# Designing a minibinder against a bacterial haloacid dehalogenase

The target is a bacterial haloacid dehalogenase: MTNFDSIVFDLDGTLWDTTPACAVAWNDVLAKHGIPYRHITADDVQLVTGKPHDLCIRETFSDLSEEQIRLLIDDTAVEDNAAITRLGGTIYEGVTEGLRRLKERYRLFIVSNCQSGYIETFYAFSNLGELFEDCECFGNTAESKDRNLARVIQRNGLQRPIMVGDAAGDEAAARACRIPFAFVTYGFGTSLAPDFTYHSFPELTGALLAM

The starting minibinder is: VAAFFIAELLQAALRNRGSRAARIRGTRGVLAQIERFLDFAERTGAPPEEIRELREVRRQLRELLAELER

Backbone model:
């Protein structure tokens, strides 16, 4: 008897990092409007990732005029999605191989706060979609991560799921659903009291396969 | 917007092997993404060929969704 029978992953900060594509989008919008500015890096985007989009732009570009900030907010909201779809993201080290190994022992799922179609963009870019039985996101339901996690658990009949994520929102969703939480440290956020902590996806993979 | 992944997004929807409900959800997600790209391309005056390709993928996704919901 295994400790778990299924794994529910968060996406951003857990399986891949799309902040390089967002940085491209933000630099392209600056150039499009002729706004001289410093080069925006993926690290700059990571510092604000998780905030509402308008706050991300206002904090990053706080020294620009209000008119310029509003132009950036409007255009980057669209260009982020376009850039991510065009460029994809950086799949974290060991994720591709790890997911294929985990699929042999576990049912795999994704729950994310993303917009509709974003998980499918990850599937198309990574060619890993066949490994996942189901997914859910905020854009589909307009509901919080804990409610979407509960939906996936219930409609798939998951008996012993574990949530894997990189941020406090993932931990809170796992707690609300009364399931274990595995925190990965390589992403964007923090966790207060995870049940497990792993410093790489290969480490997570090895641990879950040993259970 | 130049979309390297338009054909791959369509293929992801077509290759989905989940339950009928999961396939409907996935197809709706991809369609929403294509709609966003098409809206942006039309507002910014993208090349007519890009707009035509996006409209064709939208059409195929709508047909797939209608078949799945039958």
């Amino acid at each position: 008897m295994t400790n778990f029978d299924s794994i529910v992953f968060d996406l951003d900060g857990t399986l891949w990092d799309t902040t390089p594509a967002c940085a491209v989008a933000w630099n392209d919008v600056l150039a499009k409007h002729g706004i001289p500015y410093r080069h925006i890096t993926a690290d700059d985007v990571q510092l604000v990732t998780g905030k509402p989009h308008d706050l991300c732009i206002r904090e990053t570009f706080s020294d620009l005029s209000e008119e310029q900030i509003r132009l950036l907010i409007d255009d980057t909201a669209v260009e982020d999605n376009a850039a991510i779809t065009r460029l994809g993201g950086t799949i974290y080290e060991g994720v591709t191989e790890g997911l294929r190994r985990l699929k042999e022992r576990y049912r795999l799922f994704i729950v994310s706060n993303c917009q509709s179609g974003y998980i499918e963009t990850f599937y198309a870019f990574s060619n890993l979609g066949e490994l996942f039985e189901d997914c859910e996101c905020f854009g589909n339901t307009a509901e919080s991560k804990d409610r979407n996690l509960a939906r996936v658990i219930q409609r798939n009949g998951l008996q012993r799921p574990i949530m894997v994520g990189d941020a406090a929102g993932d931990e809170a969703a796992a707690r609300a659903c009364r399931i274990p939480f595995a925190f990965v440290t390589y992403g964007f956020g923090t966790s207060l009291a995870p049940d497990f902590t792993y410093h790489s996806f290969p480490e997570l993979t090895g641990a879950l396969l040993a259970m | 917007v130049a979309a390297f992944f338009i054909a791959e997004l369509l293929q992801a929807a077509l290759r989905n092997r989940g339950s009928r409900a999961a396939r409907i959800r996935g197809t709706r997600g991809v369609l929403a993404q294509i709609e966003r790209f098409l809206d942006f391309a039309e507002r910014t005056g993208a090349p007519p060929e890009e707009i035509r390709e996006l409209r064709e993928v939208r059409r195929q996704l709508r047909e797939l969704l209608a078949e799945l919901e039958r």

All structures and effects described here come from computation, not from experiment.

## The N-terminal loop and helix 2

What happens when the binder takes F4->L and F40->I? The predicted effect is negative. F4 has no stable contact in the starting design, while F40, on helix 2, rests against target V78 and E79. The candidate cannot be placed reliably on the target, so losing the ring at 40 is only a possible cause.

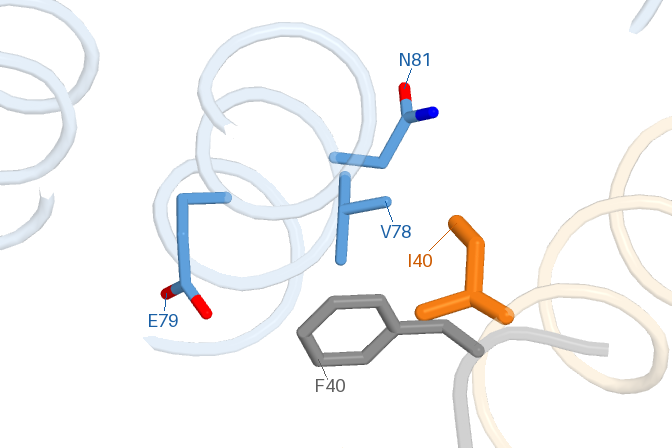
F40->I near target V78, E79 and N81, with the old side chain gray, the new one orange and target residues blue. In every panel, a dashed line is a polar contact in that particular model; the description keeps to bonds found in a majority of the models.

How do A2->D and G26->H fare? They are predicted to be damaging. Binder A2, in the N-terminal loop, only grazes target R86, and G26, on helix 2, only grazes target E120. The new binding mode is uncertain, and such faint contacts do not explain the loss.

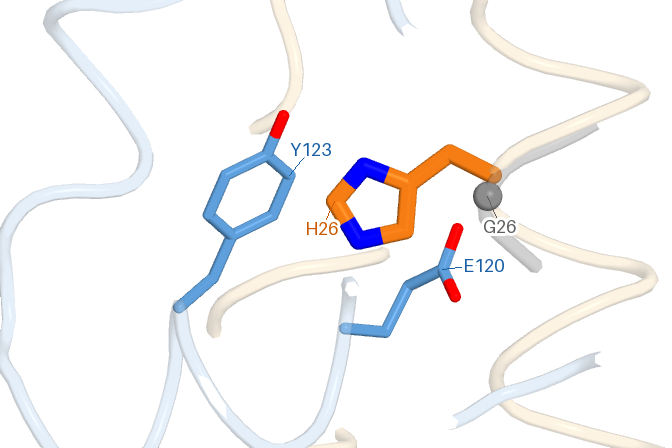
G26->H near target E120 and Y123.

What about F5->Y with R36->Q? This candidate is expected to be a much weaker binder. The binder's F5 lies against target T85 and F125, while R36 hydrogen-bonds to target Q115 and the backbone of S116. No dependable complex emerges. A hydroxyl may suit the first site poorly, or glutamine may be too short for the second.

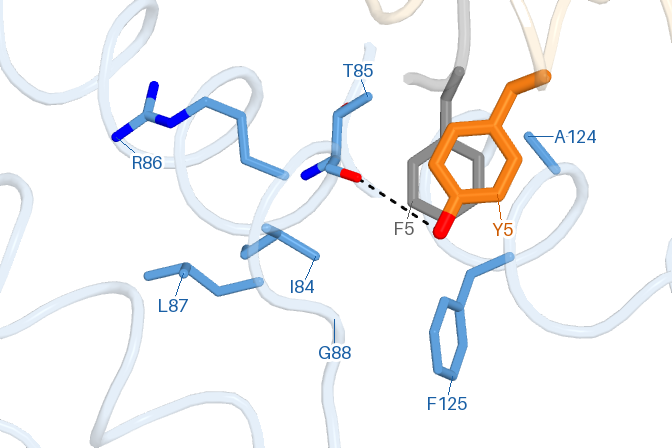
F5->Y among target residues including T85, R86, A124 and F125.

## Along helices 1 and 2

What follows from R15->L and A22->Q? The pair is expected to hurt. On helix 1, binder R15 forms a hydrogen bond with target N127 and a salt bridge with E130, and leucine can make neither. Binder A22 just brushes target E133 and D134. With the candidate's position unresolved, neither mutation can be singled out.

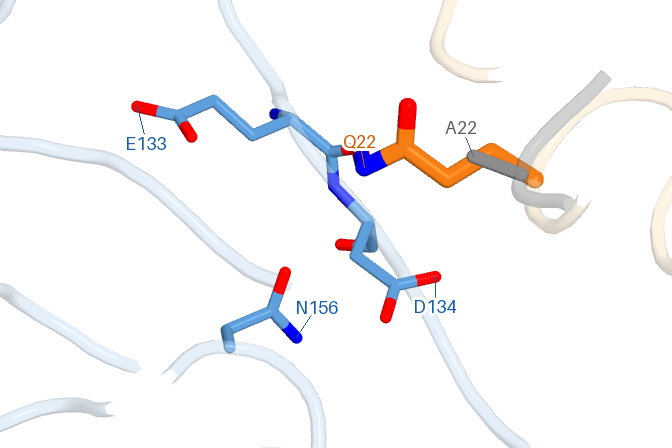
A22->Q near target E133, D134 and N156.

How does the binder respond to L9->H and R15->K? They are predicted to be tolerated, with no clear change, so the starting design remains the running best. Binder residue 9, on helix 1, trades target T121 for A124, and K15 keeps neither of the arginine's polar contacts. Those links to target N127 and E130 therefore appear dispensable, at least in this combination.

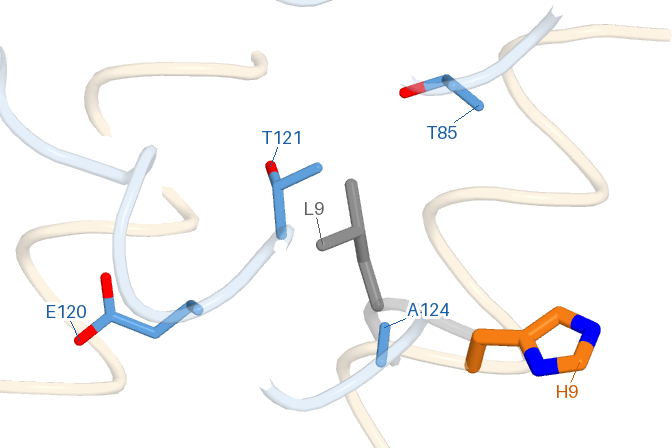
L9->H near target T85, E120, T121 and A124.

What do F5->M and R43->L do? They give a poorer predicted binder. Methionine replaces the flat binder ring that meets target T85 and F125, whereas R43, on helix 2, hardly reaches target V78. The ring is the likelier loss, but the new arrangement is too uncertain to confirm this.

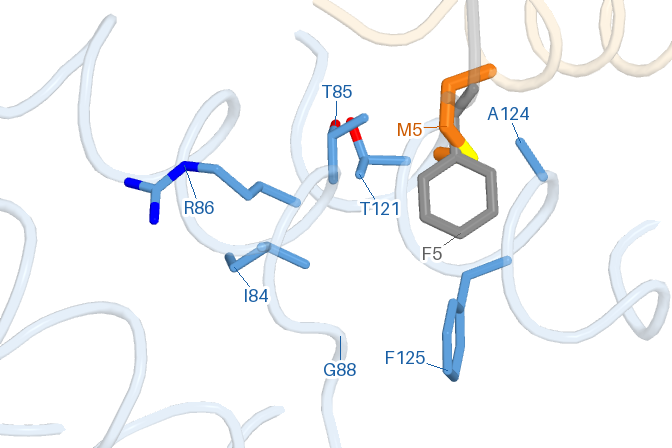
F5->M among target residues including T85, T121, A124 and F125.

And Q33->K on its own? It is predicted to be severely damaging. Binder Q33, on helix 2, hydrogen-bonds to target T121, and with lysine the binder has no trustworthy placement. An amide can both donate and accept hydrogen bonds, while lysine only donates and brings a charge that this site probably accommodates badly.

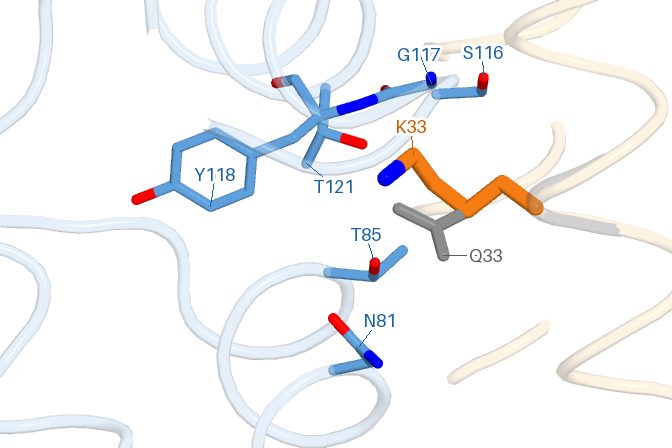
Q33->K laid onto the earlier design's pose, near target N81, T85, G117 and T121.

## Helix 1, the next loop and their neighbours

What does N16->L bring? It is predicted to be highly advantageous, and the candidate becomes the running best. In the loop after helix 1, binder N16 has no lasting contact, but leucine settles against target Y123. Binder A12 now meets Y123 too, and R17 reaches target E130. Covering the tyrosine ring with a nonpolar side chain plausibly extends the hydrophobic interface.

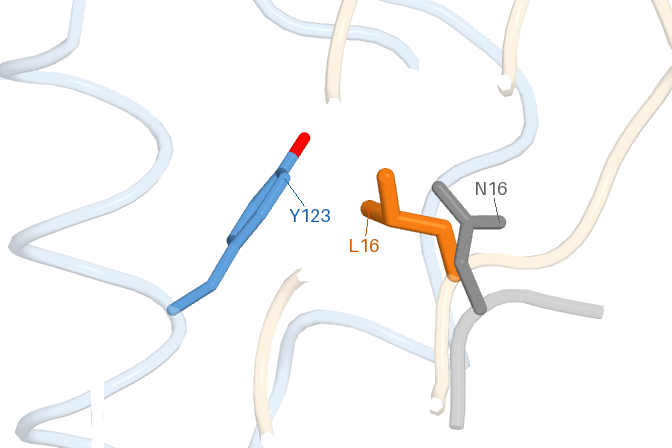
N16->L beside target Y123.

With L16 in place, how do R15->H and F40->L perform? The predicted effect is negative. The binder's salt bridge from position 15 to target E130 fades to a light touch, and L40 keeps target V78 but loses E79. Since the earlier K15 candidate gave up that bridge without clear cost, the reduced coverage at 40 is the more likely cause.

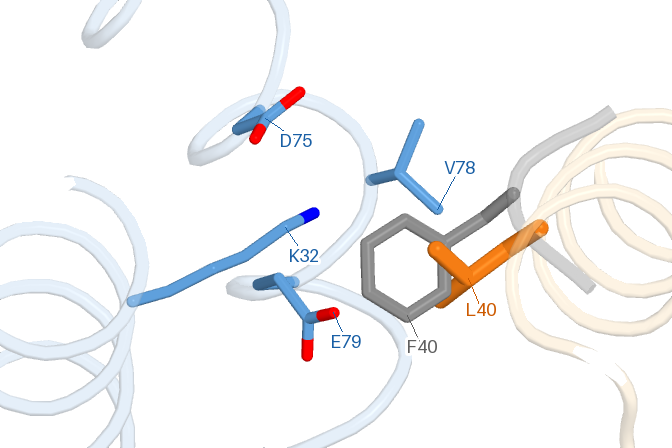
F40->L near target K32, D75, V78 and E79.

What is the effect of E8->R? It is expected to hurt. Binder E8, on helix 1, only skims target A124, while arginine lies against A124 and F125 and hydrogen-bonds to their backbone. However, binder L9 loses target T121. The new contacts may come at the expense of how helix 1 sits, so added hydrogen bonds need not improve a design.

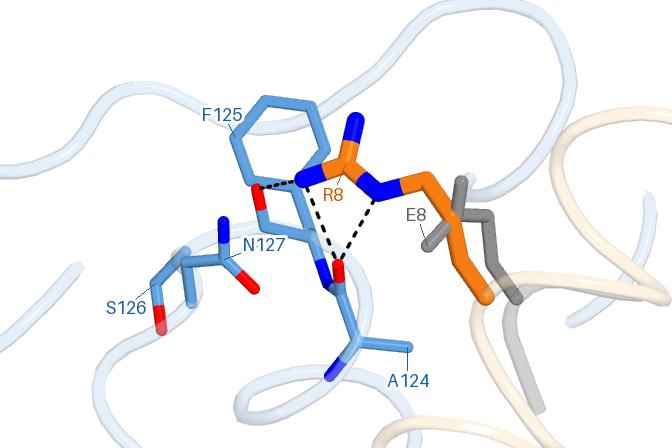
E8->R near target A124, F125, S126 and N127.

What comes of L9->F with F37->L? This is a better predicted binder and the new running best. Where binder L9 touches target T121, F9 spans T85, T121 and A124. On helix 2, binder residue 37 moves from target N81 to T85, and binder F4 gains target A82, T85 and R86. A larger side chain at 9 and a smaller one at 37 may fit together better around T85, though their contributions cannot be separated.

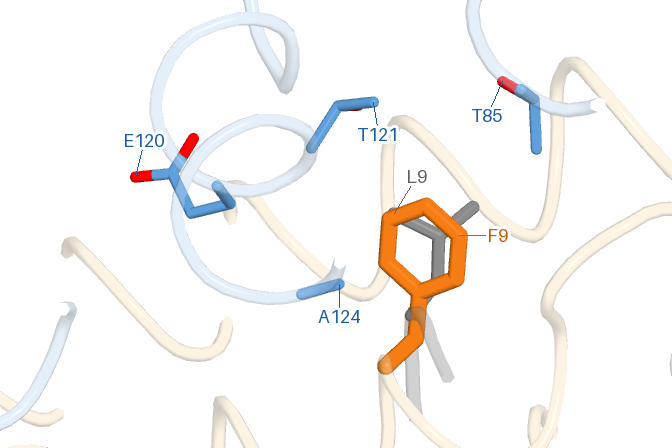
L9->F near target T85, E120, T121 and A124.

## Around the target helix from V78 to R86

How does T44->Q affect the running best? It yields a far poorer predicted binder, with no reliable position on the target. Binder T44, on helix 2, has no persistent target contact to lose, so the contacts leave this result unexplained.

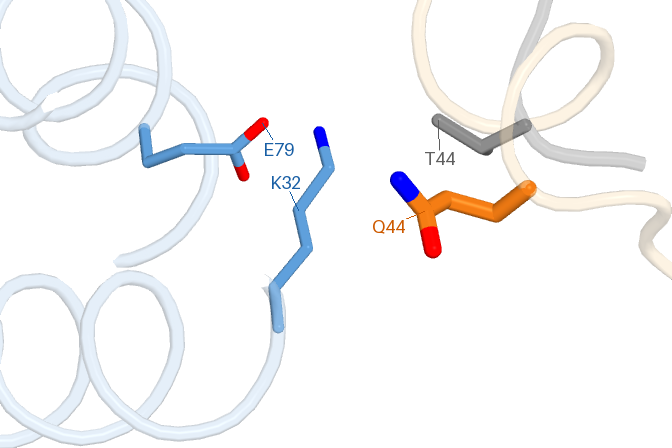
T44->Q near target K32 and E79.

What happens with F4->Y and F5->L? The predicted effect is strongly negative. By now binder F4 rests on target A82, T85 and R86, and tyrosine holds none of them. F5 covers target T85, T121, A124 and F125 and makes a backbone hydrogen bond with T85, while leucine keeps only the packing on T85 and A124. Binder Q33 also loses its hydrogen bond to T85. The loop seems to fit best with its phenylalanines, although neither mutation is tested alone.

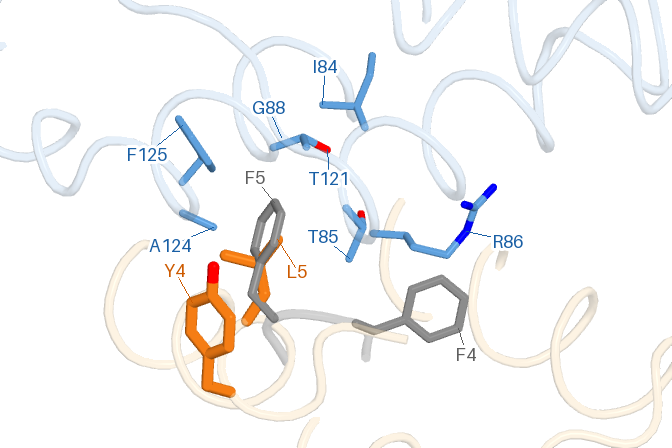
F4->Y and F5->L near target T85, R86, T121, A124 and F125.

What about V30->A with F40->Y? The pair is predicted to be advantageous and is carried into the running best. Binder Y40 keeps the ring's contacts with target V78, E79 and A82 and adds a hydrogen bond to E79. Binder A30, on helix 2, still touches target E120, which F9 now reaches too, while binder Q33 lets go of target T121 and binder A12 of target A124. A hydroxyl suits the acidic E79, but the smaller residue at 30 may also contribute.

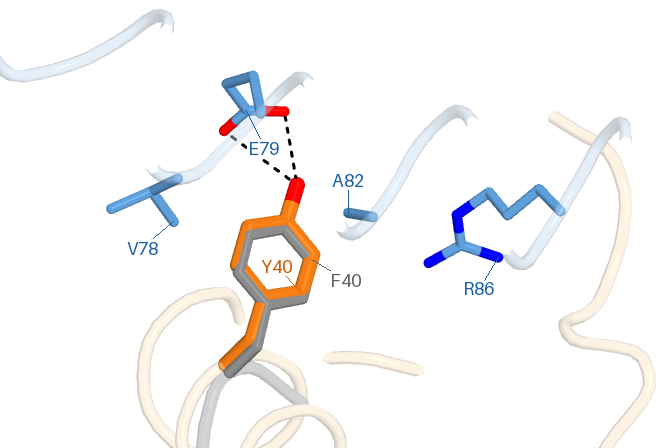
F40->Y near target V78, E79, A82 and R86.

How do F9->D and Y40->R turn out? The candidate is expected to be a much weaker binder, and its placement is doubtful. Both binder rings disappear, one from target T85, E120, T121 and A124, the other from V78, E79 and A82. Aspartate would put negative charge near E120, and arginine, though it could pair with E79, may not replace the ring's packing.

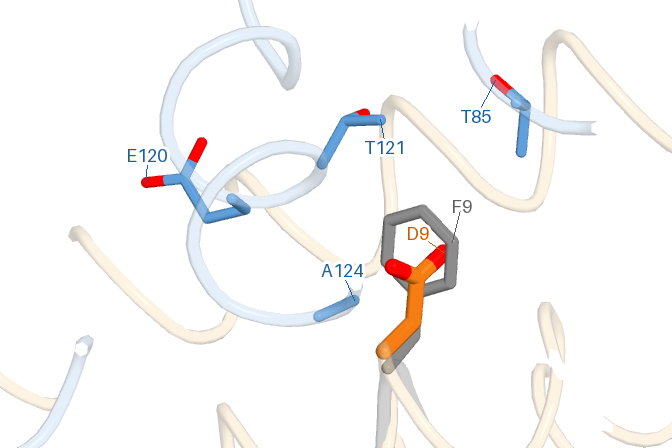
F9->D laid onto the earlier design's pose, near target T85, E120, T121 and A124.

What results from A30->I and L37->F? They are predicted to be very damaging. Binder I30 still meets target E120, and F37 adds target A82 and R86 to T85. But binder F4 loses A82, and V1 and A2 lose R86. The restored ring may crowd out the N-terminal loop now that F9 is present, though the bulkier I30 could also matter.

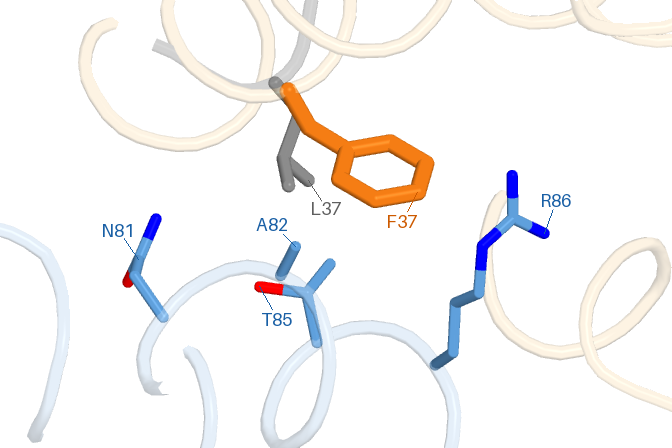
L37->F near target N81, A82, T85 and R86.

## What this target wants from a binder

The best design overall carries L9->F, N16->L, V30->A, F37->L and F40->Y. It is expected to be a much stronger binder than the start, and its interface is modelled with confidence: VAAFFIAEFLQAALRLRGSRAARIRGTRGALAQIERLLDYAERTGAPPEEIRELREVRRQLRELLAELER

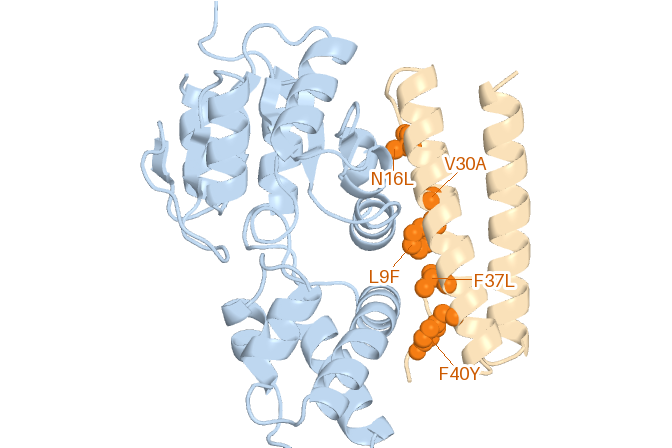
The final complex, with the target pale blue, the binder pale orange and the side chains that differ from the start as orange spheres.

The predictions favor broad nonpolar packing around target T85, T121, A124 and F125. Binder F5 and F9 supply it, with F4 beside them on target A82, T85 and R86. Histidine at 9 appears tolerated in the starting design, but every candidate that replaces F5 is a poorer predicted binder. At one edge, they favor a hydrophobic leucine at binder position 16 against target Y123, the clearest gain from a single mutation. At the other, they favor a ring at 40 over target V78 and A82, preferably a tyrosine that can hydrogen-bond to E79.

On helix 2, the predictions favor neutral Q33, which in the final design hydrogen-bonds to target N81 and T85, along with compact A30 and L37. Binder R15, R25, R36 and E50 add polar links to target N127, D134, the S116 backbone and R86 respectively, but none is tested alone.

The predictions argue against lysine at binder position 33, arginine at 8 and glutamine at 44. Less certainly, because these mutations come in pairs, they disfavor aspartate at 9, non-aromatic residues at 40 and extra bulk at 30 and 37. A new contact is best judged together with the neighbouring contacts it may displace.